How does a binder grip a surface where oily helix side chains lie among arginines, acidic groups and exposed backbone? It must cover the nonpolar parts without leaving buried charges unpaired. That is the problem posed by this site on a DUF3368 domain-containing protein from Halobacteria, and the binder facing it is a nanobody. All structures and changes in binding described here are predictions, not measurements.

Target: MGDDNLIVADTSPLLNLALIDRLEFVRNQFSTVEVPEQVWTELMDGVNGVETLRTAHNDGVLEIVPVEKTPLFEEFRRNLDVGEAATLAYAIDTNADLVLLDERDARQTARRHGLEMTGVIGILLREFGGEPDALRTELDRLRSAGFWISESLYETAIERARN

Starting nanobody: EVQLVESGGGLVQPGGSLTLSCAASGFLFFLYDMAWYRQAPGKKRELVAGIFSNGSKGYMDSVKGRFTISRDNAKNSVYLQMNSLRAEDTAVYYCARMLDIDDFEEEGEHWGQGTLVTVSS

Computed backbone of the complex, before any changes:
């Protein structure tokens, strides 16, 4: 039986995995992820990681989908950027099984609407559970690439991986 | 809706064995870390064993070598094999879905109703 899970991704998790050369974790954990056109535009406007993202799209790991500017989308746009609004509006409309999402306000909005979610650190933790030294290396690479991680979150993730 | 249903608890003599089961529904089970917690009378709930989505396992010191956590992603289930049971293992055992790491400061892990394990005195 094929995998029928519907996973929708925002910009940050995909970009940061591409920047640390770990986009294969998306295929490993999710097989295929749907990407709103607005999110894809943000990803393609970047300087780094573009070729890795384009390869994942060509390989069928990232599927680009159109998202209409519905009233729900416009409501989200009052507090969220265009990629986040598209991601959440699409996820609600399609009853997505999971949303890949890092930004705190977007995550809170997703939770209010009953959406399940995970972020870039959760994706790394799934790959490196039981391997805290390997996880530390990857978190340090994320930070070097510009992803902000609070000290408390960093240490909590390491401790979670330890046992 | 996330649902976790524990079963398999009961009365057992010291040195005996039990297998606890937890049936999960309402989420993509294979993506989540799962855990067993327990709560003895008058004590706070404590983590007993965890199992990562990748299959790696962890145990509190007092149960290492006696308890084995496992999962079956095809059946959306988590198990706790408890061997060499002792009186201090008496507690209500709860299955839990671990929170996403980005939400660790938010209230609430998802919990089942619990299953009572009594090791006879």
């Amino acid at each position: 039986m094929g995998d029928d899970n519907l996973i929708v991704a925002d910009t940050s998790p995909l970009l940061n995995l591409a920047l640390i050369d770990r986009l294969e974790f998306v295929r490993n954990q999710f097989s295929t992820v749907e990407v709103p056109e607005q999110v894809w535009t943000e990803l393609m406007d970047g300087v780094n990681g573009v070729e890795t993202l384009r390869t994942a799209h060509n390989d069928g790991v990232l599927e680009i989908v159109p998202v209409e500017k519905t009233p729900l989308f416009e409501e989200f746009r009052r507090n969220l950027d265009v990629g986040e609004a598209a991601t959440l509006a699409y996820a609600i409309d399609t009853n997505a099984d999971l949303v890949l999402l890092d930004e705190r306000d977007a995550r809170q909005t997703a939770r209010r609407h009953g959406l399940e979610m995970t972020g870039v650190i959760g994706i790394l933790l799934r790959e490196f559970g039981g391997e805290p030294d390997a996880l530390r290396t990857e978190l340090d690479r994320l930070r070097s690439a510009g992803f902000w991680i609070s000290e408390s979150l960093y240490e909590t993730a390491i401790e979670r991986a330890r046992n | 809706e996330v649902q976790l249903v524990e079963s398999g608890g009961g009365l057992v003599q010291p040195g005996g064995s039990l297998t606890l089961s937890c049936a999960a529904s309402g989420f993509l089970f294979f993506l989540y870390d799962m855990a067993w917690y327990r709560q003895a009378p008058g004590k706070k709930r404590e983590l007993v064993a965890g199992i990562f989505s990748n299959g790696s396992k962890g145990y509190m010191d007092s149960v290492k070598g006696r308890f084995t956590i496992s999962r079956d992603n095809a059946k959306n289930s988590v198990y706790l094999q408890m061997n060499s049971l002792r009186a201090e293992d008496t507690a209500v055992y709860y299955c839990a879905r671990m929170l996403d790491i980005d939400d660790f400061e938010e209230e609430g892990e998802h919990w089942g109703q619990g299953t009572l394990v009594t090791v006879s005195s």

Numbering is sequential along each chain, with no antibody scheme. Every mutation is in the binder, and each variant is built on and compared with the running best, initially the starting nanobody.

How do I101V and D102E alter recognition of the target? In the binder's CDR3 loop, Ile101 rests on target Ile121, Leu125, Thr156 and Ala157, while binder Asp102 pairs with target Arg107, close to the target's own Asp102.

Result: Predicted recognition is essentially unchanged, and the starting design stays. Valine gives up target Ile121 but reaches Leu153 and Arg160. Glutamate trades the salt bridge for extra packing, so gains and losses may cancel.

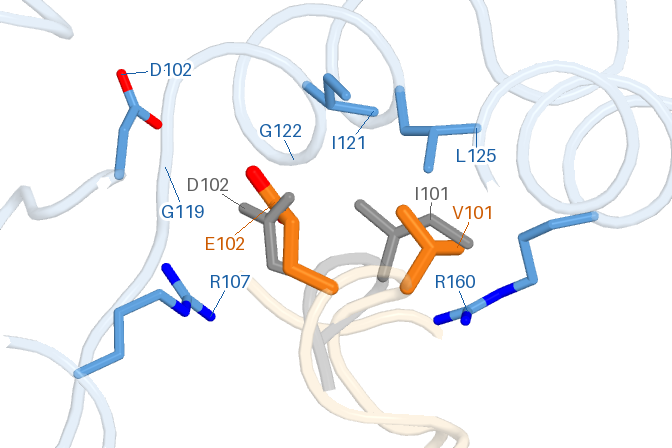
I101V and D102E near target Arg107, Ile121 and Leu125, with old side chains gray, new ones orange and target residues blue. Only one of the repeated predictions is pictured each time, with dashes for its possible hydrogen bonds; the text counts only contacts that most of the models share.

If we introduce D100Q with I101V, should we expect improvement? Beside the nonpolar Ile101, binder Asp100 forms salt bridges with target Arg107 and Arg126 and a hydrogen bond with Thr118.

Result: No, expect no meaningful change; neither mutation is kept. Glutamine only grazes the target, but binder Leu28 and Leu31 gain contact with target Leu98, perhaps compensating.

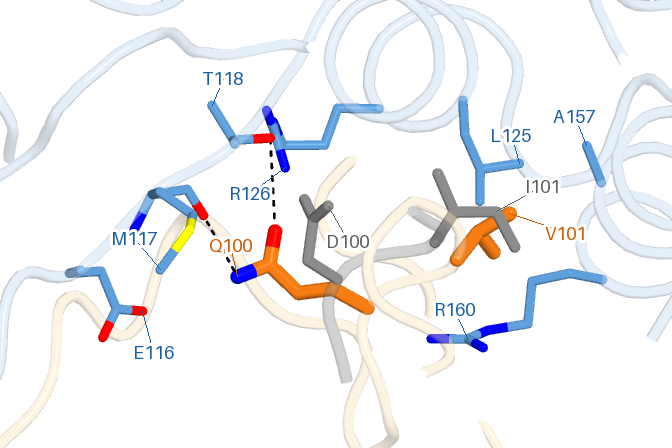
D100Q and I101V near target Thr118, Leu125 and Arg126.

Is binding worse or better with L99W and F104L? In CDR3, the Leu99 backbone hydrogen-bonds to target Arg160, and Phe104 lies against target Ser152, Leu153 and Thr156.

Result: Neither; predicted binding is about level, so the running best stands. The backbone bond survives and leucine still covers target Leu153 and Thr156, which may explain the tolerance.

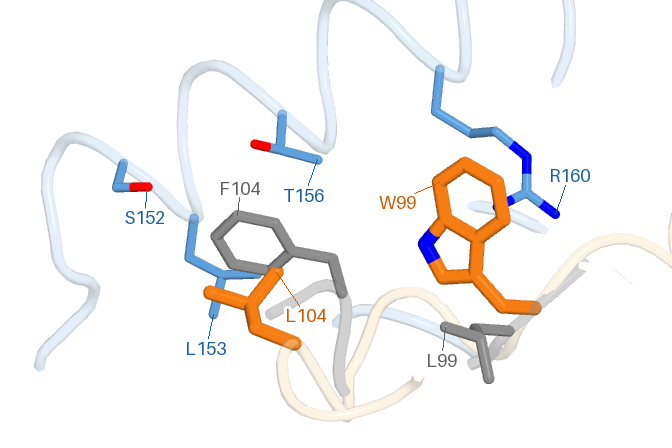
L99W and F104L near target Leu153, Thr156 and Arg160.

What is the call on D102N with D103I: keep, cut or indifferent? Both CDR3 aspartates pair with target Arg107, and Asp103 also pairs with target Arg111.

Result: Cut; predicted binding worsens. The binder cannot be placed reliably, so its new contacts are unknown. Removing negative charge opposite the arginines is a plausible cause.

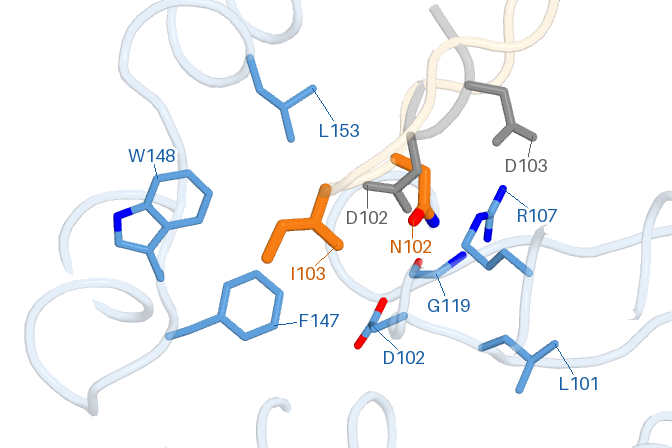
D102N and D103I with target Asp102, Arg107 and Leu153.

Does a variant with Y32G and E105S hold the target as well as before? Tyr32 in CDR1 hydrogen-bonds to target Glu116, while Glu105 in CDR3 just brushes target Ser152.

Result: No, it is predicted to hold far less well and is dropped. No dependable binding geometry emerges. Glycine may loosen CDR1, but either mutation could be responsible.

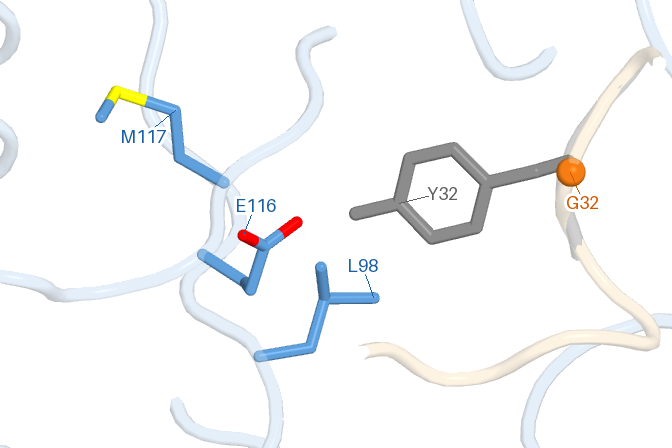
Y32G near target Leu98, Glu116 and Met117.

How do L31N and Y32L affect recognition? Binder Leu31 nestles against target Phe30 and Arg126, its backbone bonding to that arginine, and binder Tyr32 bonds to target Glu116.

Result: Predicted recognition worsens greatly, and the pair is discarded. The modelled complex is too uncertain to read, though polar asparagine would probably suit target Phe30 less than leucine does.

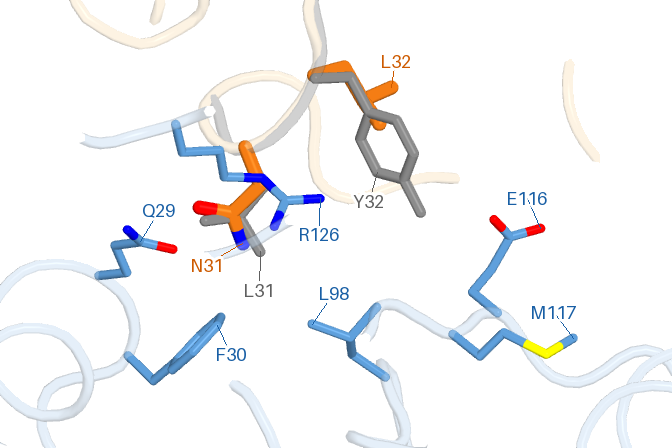
L31N and Y32L, laid onto the earlier design's pose, near target Phe30, Glu116 and Arg126.

Should we expect F52M and D102A to improve the binder? Phe52 in CDR2 touches target Gly129, Gly130, Arg160, Ala161 and Asn163. Binder Asp102 feels both the attraction of target Arg107 and the repulsion of target Asp102.

Result: Yes, improvement is expected, and this becomes the running best. Methionine reaches target Leu125, while alanine still touches target Arg107 but sheds both salt bridge and repulsion. Adaptable packing, relief of like charges or both may help.

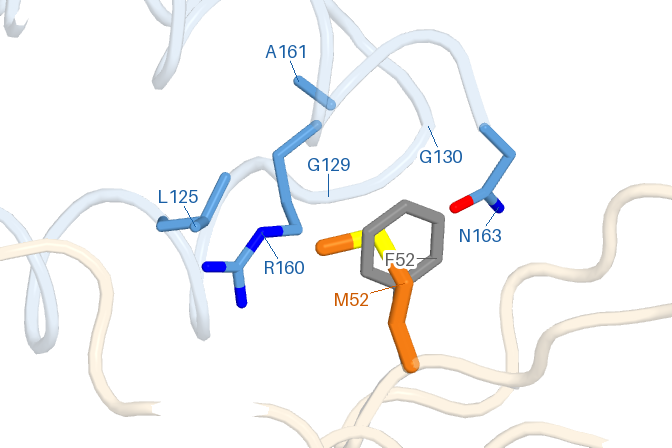
F52M near target Leu125, Gly129 and Asn163.

Is binding worse or better with A102S and E105L? Binder Ala102 leans on target Arg107, and binder Glu105 skims target Ser152.

Result: Far worse in the prediction, so neither is kept. There is no trustworthy arrangement to explain why. This variant shares the loss of Glu105 with an earlier steep decline, hinting that the acid matters, though neither case isolates it.

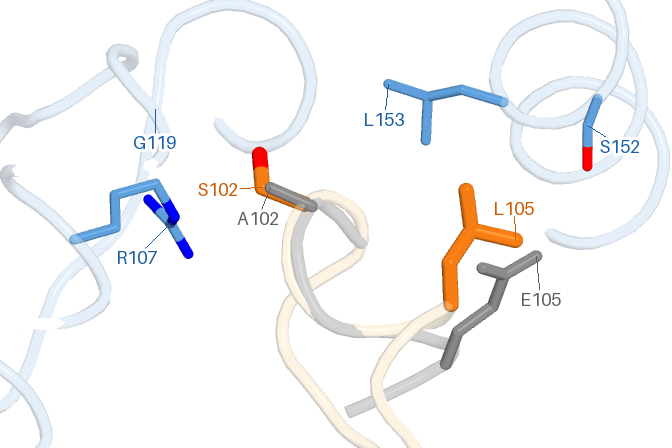
A102S and E105L near target Arg107 and Ser152.

Keep, cut or indifferent: Y32V with A102E? Binder Tyr32 still bonds to target Glu116, and binder Ala102 touches only target Arg107.

Result: Keep; predicted binding improves greatly, giving a new running best. Valine makes no lasting contact, so the tyrosine's bond is dispensable here. Glutamate pairs with target Arg107 and hydrogen-bonds to the backbone of target Val120 and Ile121. Amide groups at the start of a helix suit a carboxylate, plausibly outweighing repulsion from target Asp102. The earlier Glu102, alongside I101V, lacked these bonds and brought no gain, so context seems to matter and Y32V may share the credit.

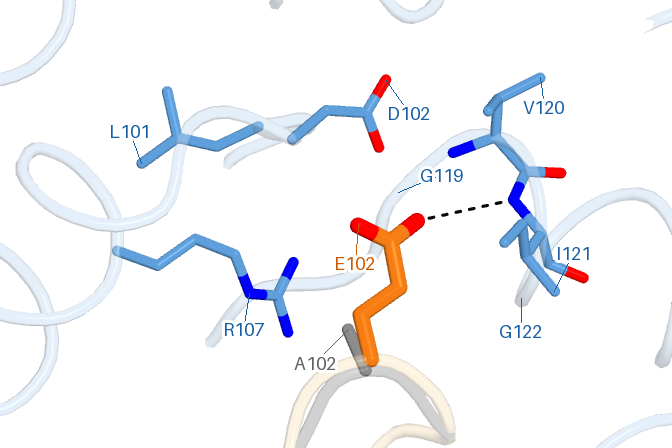
A102E near target Arg107, Val120 and Ile121.

With S56V and L99P, does the binder hold on as well as before? Ser56 in CDR2 now hydrogen-bonds to target Asn163, and the binder's Leu99 backbone to target Arg160.

Result: Yes, and even better by prediction; this is the new running best. Valine settles on target Gly130, and proline preserves the backbone bond. Binder Ile101 gains target Leu153, and binder Glu105 bonds to target Ser152. Proline may steady CDR3, although valine's packing could also contribute.

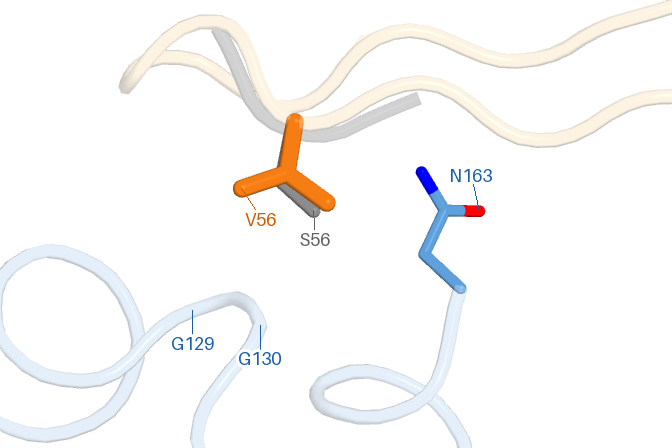
S56V near target Gly129, Gly130 and Asn163.

How do M52L and K57T change recognition? In CDR2, Met52 lies against target Leu125, Gly129 and Asn163, while Lys57 hardly reaches that asparagine.

Result: Computed recognition is much the same, and the running best stays. Leucine loses target Leu125 but retains Gly129 and Asn163, apparently enough, and threonine remains peripheral.

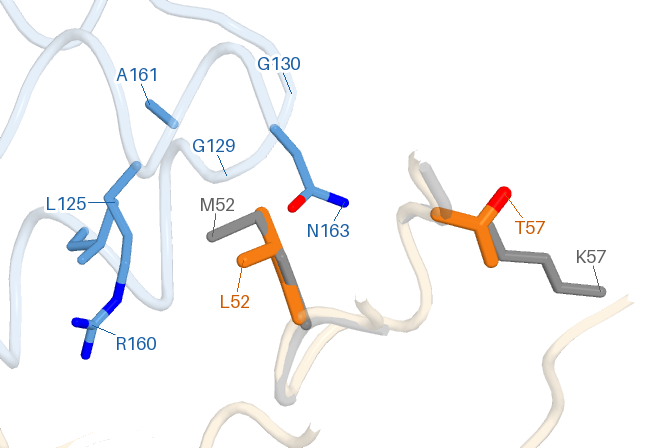
M52L and K57T near target Leu125, Gly129 and Asn163.

If we introduce L31Q and D100N, should the binder improve? Binder Leu31 contacts target Phe30 and Arg126, and binder Asp100 engages target Arg107 and Thr118.

Result: No, expect a decline; both are rejected. Glutamine adds a hydrogen bond to target Arg126 but leaves Phe30. Asparagine bonds to the backbone of target Met117, and neither it nor binder Glu102 pairs with target Arg107. Since losing Asp100 was tolerated earlier, L31Q or the combined losses may be responsible.

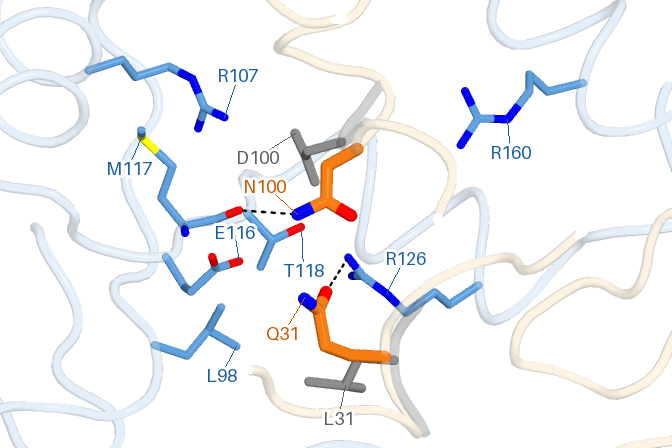
L31Q and D100N near target Arg107, Met117 and Arg126.

Is binding worse or better with D100K and I101V? Binder Asp100 pairs with target Arg107, while binder Ile101 spans target Ile121, Leu125, Leu153, Thr156, Ala157 and Arg160.

Result: Worse, as modelled, so the running best stands. Lysine pairs with target Glu116 instead, valine covers less surface, and binder Leu31 slips off target Phe30. Earlier variants tolerated I101V, making a positive charge among arginines the likelier cause.

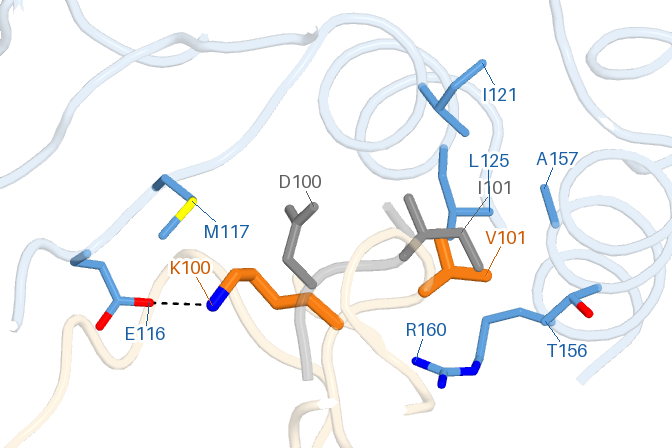
D100K and I101V near target Glu116, Ile121 and Leu125.

What is the call on M52T with M98E: keep, cut or indifferent? Binder Met52 touches target Leu125, Gly129 and Asn163, and Met98 in CDR3 grazes target Arg160.

Result: Cut; computed binding worsens. Threonine makes no persistent contact, and glutamate finds no salt bridge with the arginine. Threonine may be too short to pack as methionine, leucine and phenylalanine do, though M98E could also carry a cost.

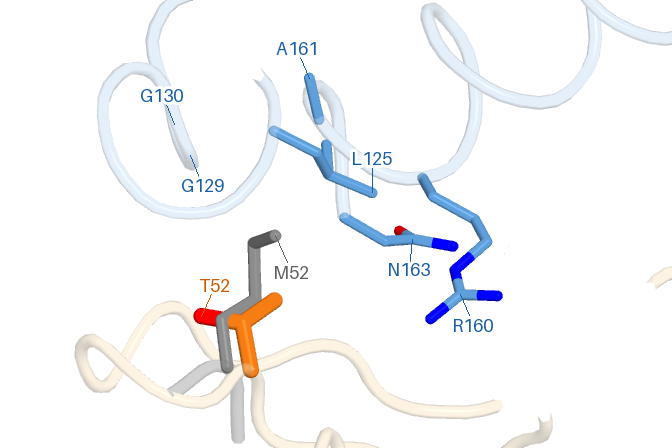
M52T near target Leu125, Gly129 and Asn163.

Does a variant with I51M and I101L hold the target equally well? Ile51 in CDR2 has no regular target partner, whereas binder Ile101 sits on the helical patch around target Ile121 and Leu125.

Result: No, its predicted hold is far weaker, and it is dropped. Leucine loses both of those residues, and binder Glu102 loses its bonds to the target backbone. Branching near the backbone, shared by isoleucine and valine, may matter at position 101. Binder Met51 stays off the target but could disturb the nanobody internally.

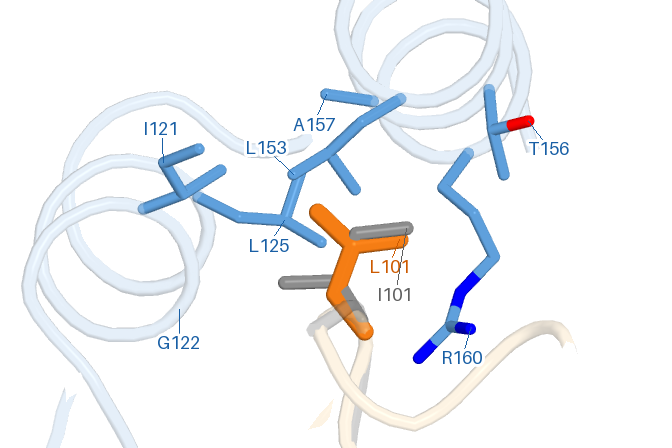
I101L near target Ile121, Leu125 and Leu153.

How do M52L and E107P alter recognition? Binder Met52 rests by target Leu125 and Gly129, and Glu107 in CDR3 forms a salt bridge with target Arg111.

Result: Predicted recognition is about unchanged, and neither is adopted. Leucine contacts target Gly129, Arg160 and Asn163, while proline gives up the bridge. That loss may be cheap because binder Asp103 also pairs with target Arg111.

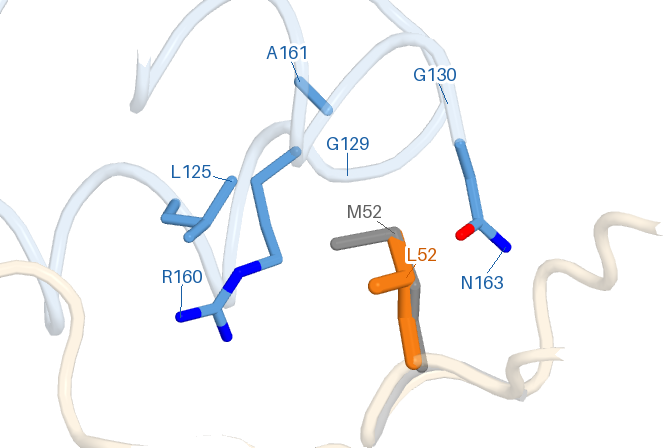
M52L near target Gly129, Arg160 and Asn163.

Should we expect improvement from N54Y and R97N? Asn54 in CDR2 bonds to the backbone of target Gly129, and Arg97 in CDR3 pairs with target Glu116.

Result: No, expect a steep decline; the running best stays. Tyrosine lies on target Leu125 and Gly129 and bonds to the Arg160 backbone, while binder Met52 and Val56 lose packing. The Glu116 bridge also goes. Crowding in CDR2 is a likely cause, perhaps compounded by the lost charge pair.

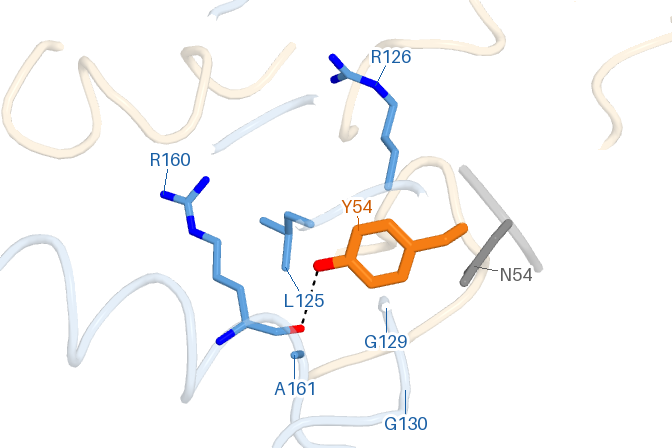
N54Y near target Leu125, Gly129 and Arg160.

Is binding worse or better with S53E and D103Q? Ser53 in CDR2 touches target Arg126, and binder Asp103 bridges target Arg107 and Arg111.

Result: Far worse by prediction, so neither is kept. Glutamate touches target Arg126 without forming a salt bridge, glutamine merely brushes target Arg107, and CDR2 packing thins. Losing the charge of binder Asp103 would fit the earlier decline involving D103I, though S53E may contribute.

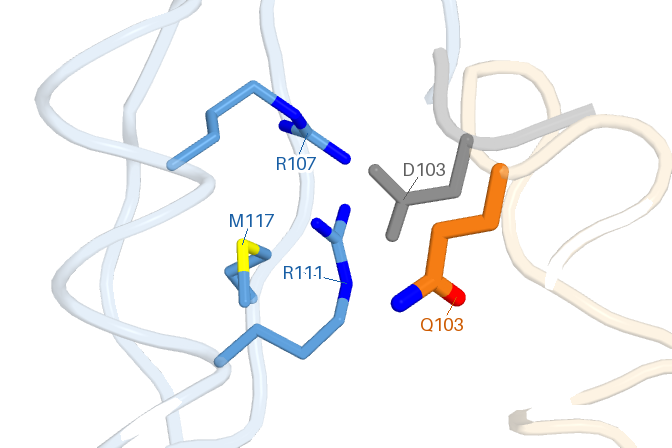
D103Q near target Arg107, Arg111 and Met117.

The overall best is the variant that added S56V and L99P. It differs from the start by Y32V, F52M, S56V, L99P and D102E, is predicted to bind far better, and has a confidently modelled interface.

Final nanobody: EVQLVESGGGLVQPGGSLTLSCAASGFLFFLVDMAWYRQAPGKKRELVAGIMSNGVKGYMDSVKGRFTISRDNAKNSVYLQMNSLRAEDTAVYYCARMPDIEDFEEEGEHWGQGTLVTVSS

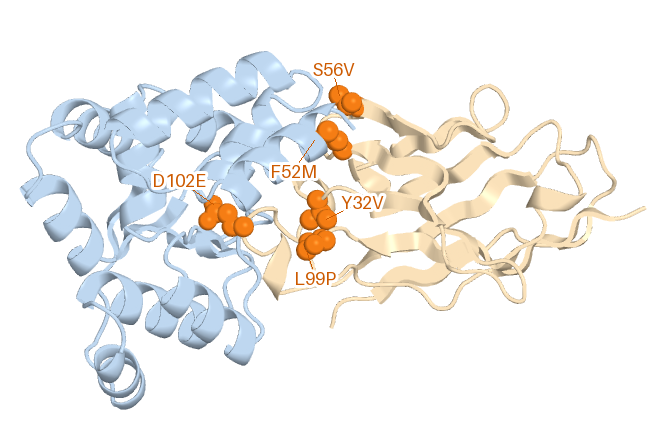
The whole final complex, with the target pale blue, the binder pale orange and side chains that differ from the start as orange spheres.

The predictions favor a binder whose CDR3 surrounds a nonpolar anchor with acids. Binder Ile101 covers the helical patch around target Ile121 and Leu125, with Phe104 packing nearby; valine and leucine, respectively, appear tolerable. Binder Glu102 suits the site when it reaches the backbone of target Val120 and Ile121. Binder Asp103 meets target Arg107 and Arg111, supported by the more replaceable Asp100 and Glu107, and proline fits binder position 99, which bonds through its backbone.

Around that core, the favored binder has leucine at 31 against target Phe30, a sizeable nonpolar residue such as methionine or leucine at 52, compact residues at 53, 54 and 56, and Arg97 opposite target Glu116. Valine serves at 32 without steady contact. Because the mutations come in pairs, the cautions are inferences, but the predictions disfavor polar residues at binder position 31, threonine at 52, bulk at 54, positive charge at 100, leucine at 101, and removal of the acids at 103 or 105.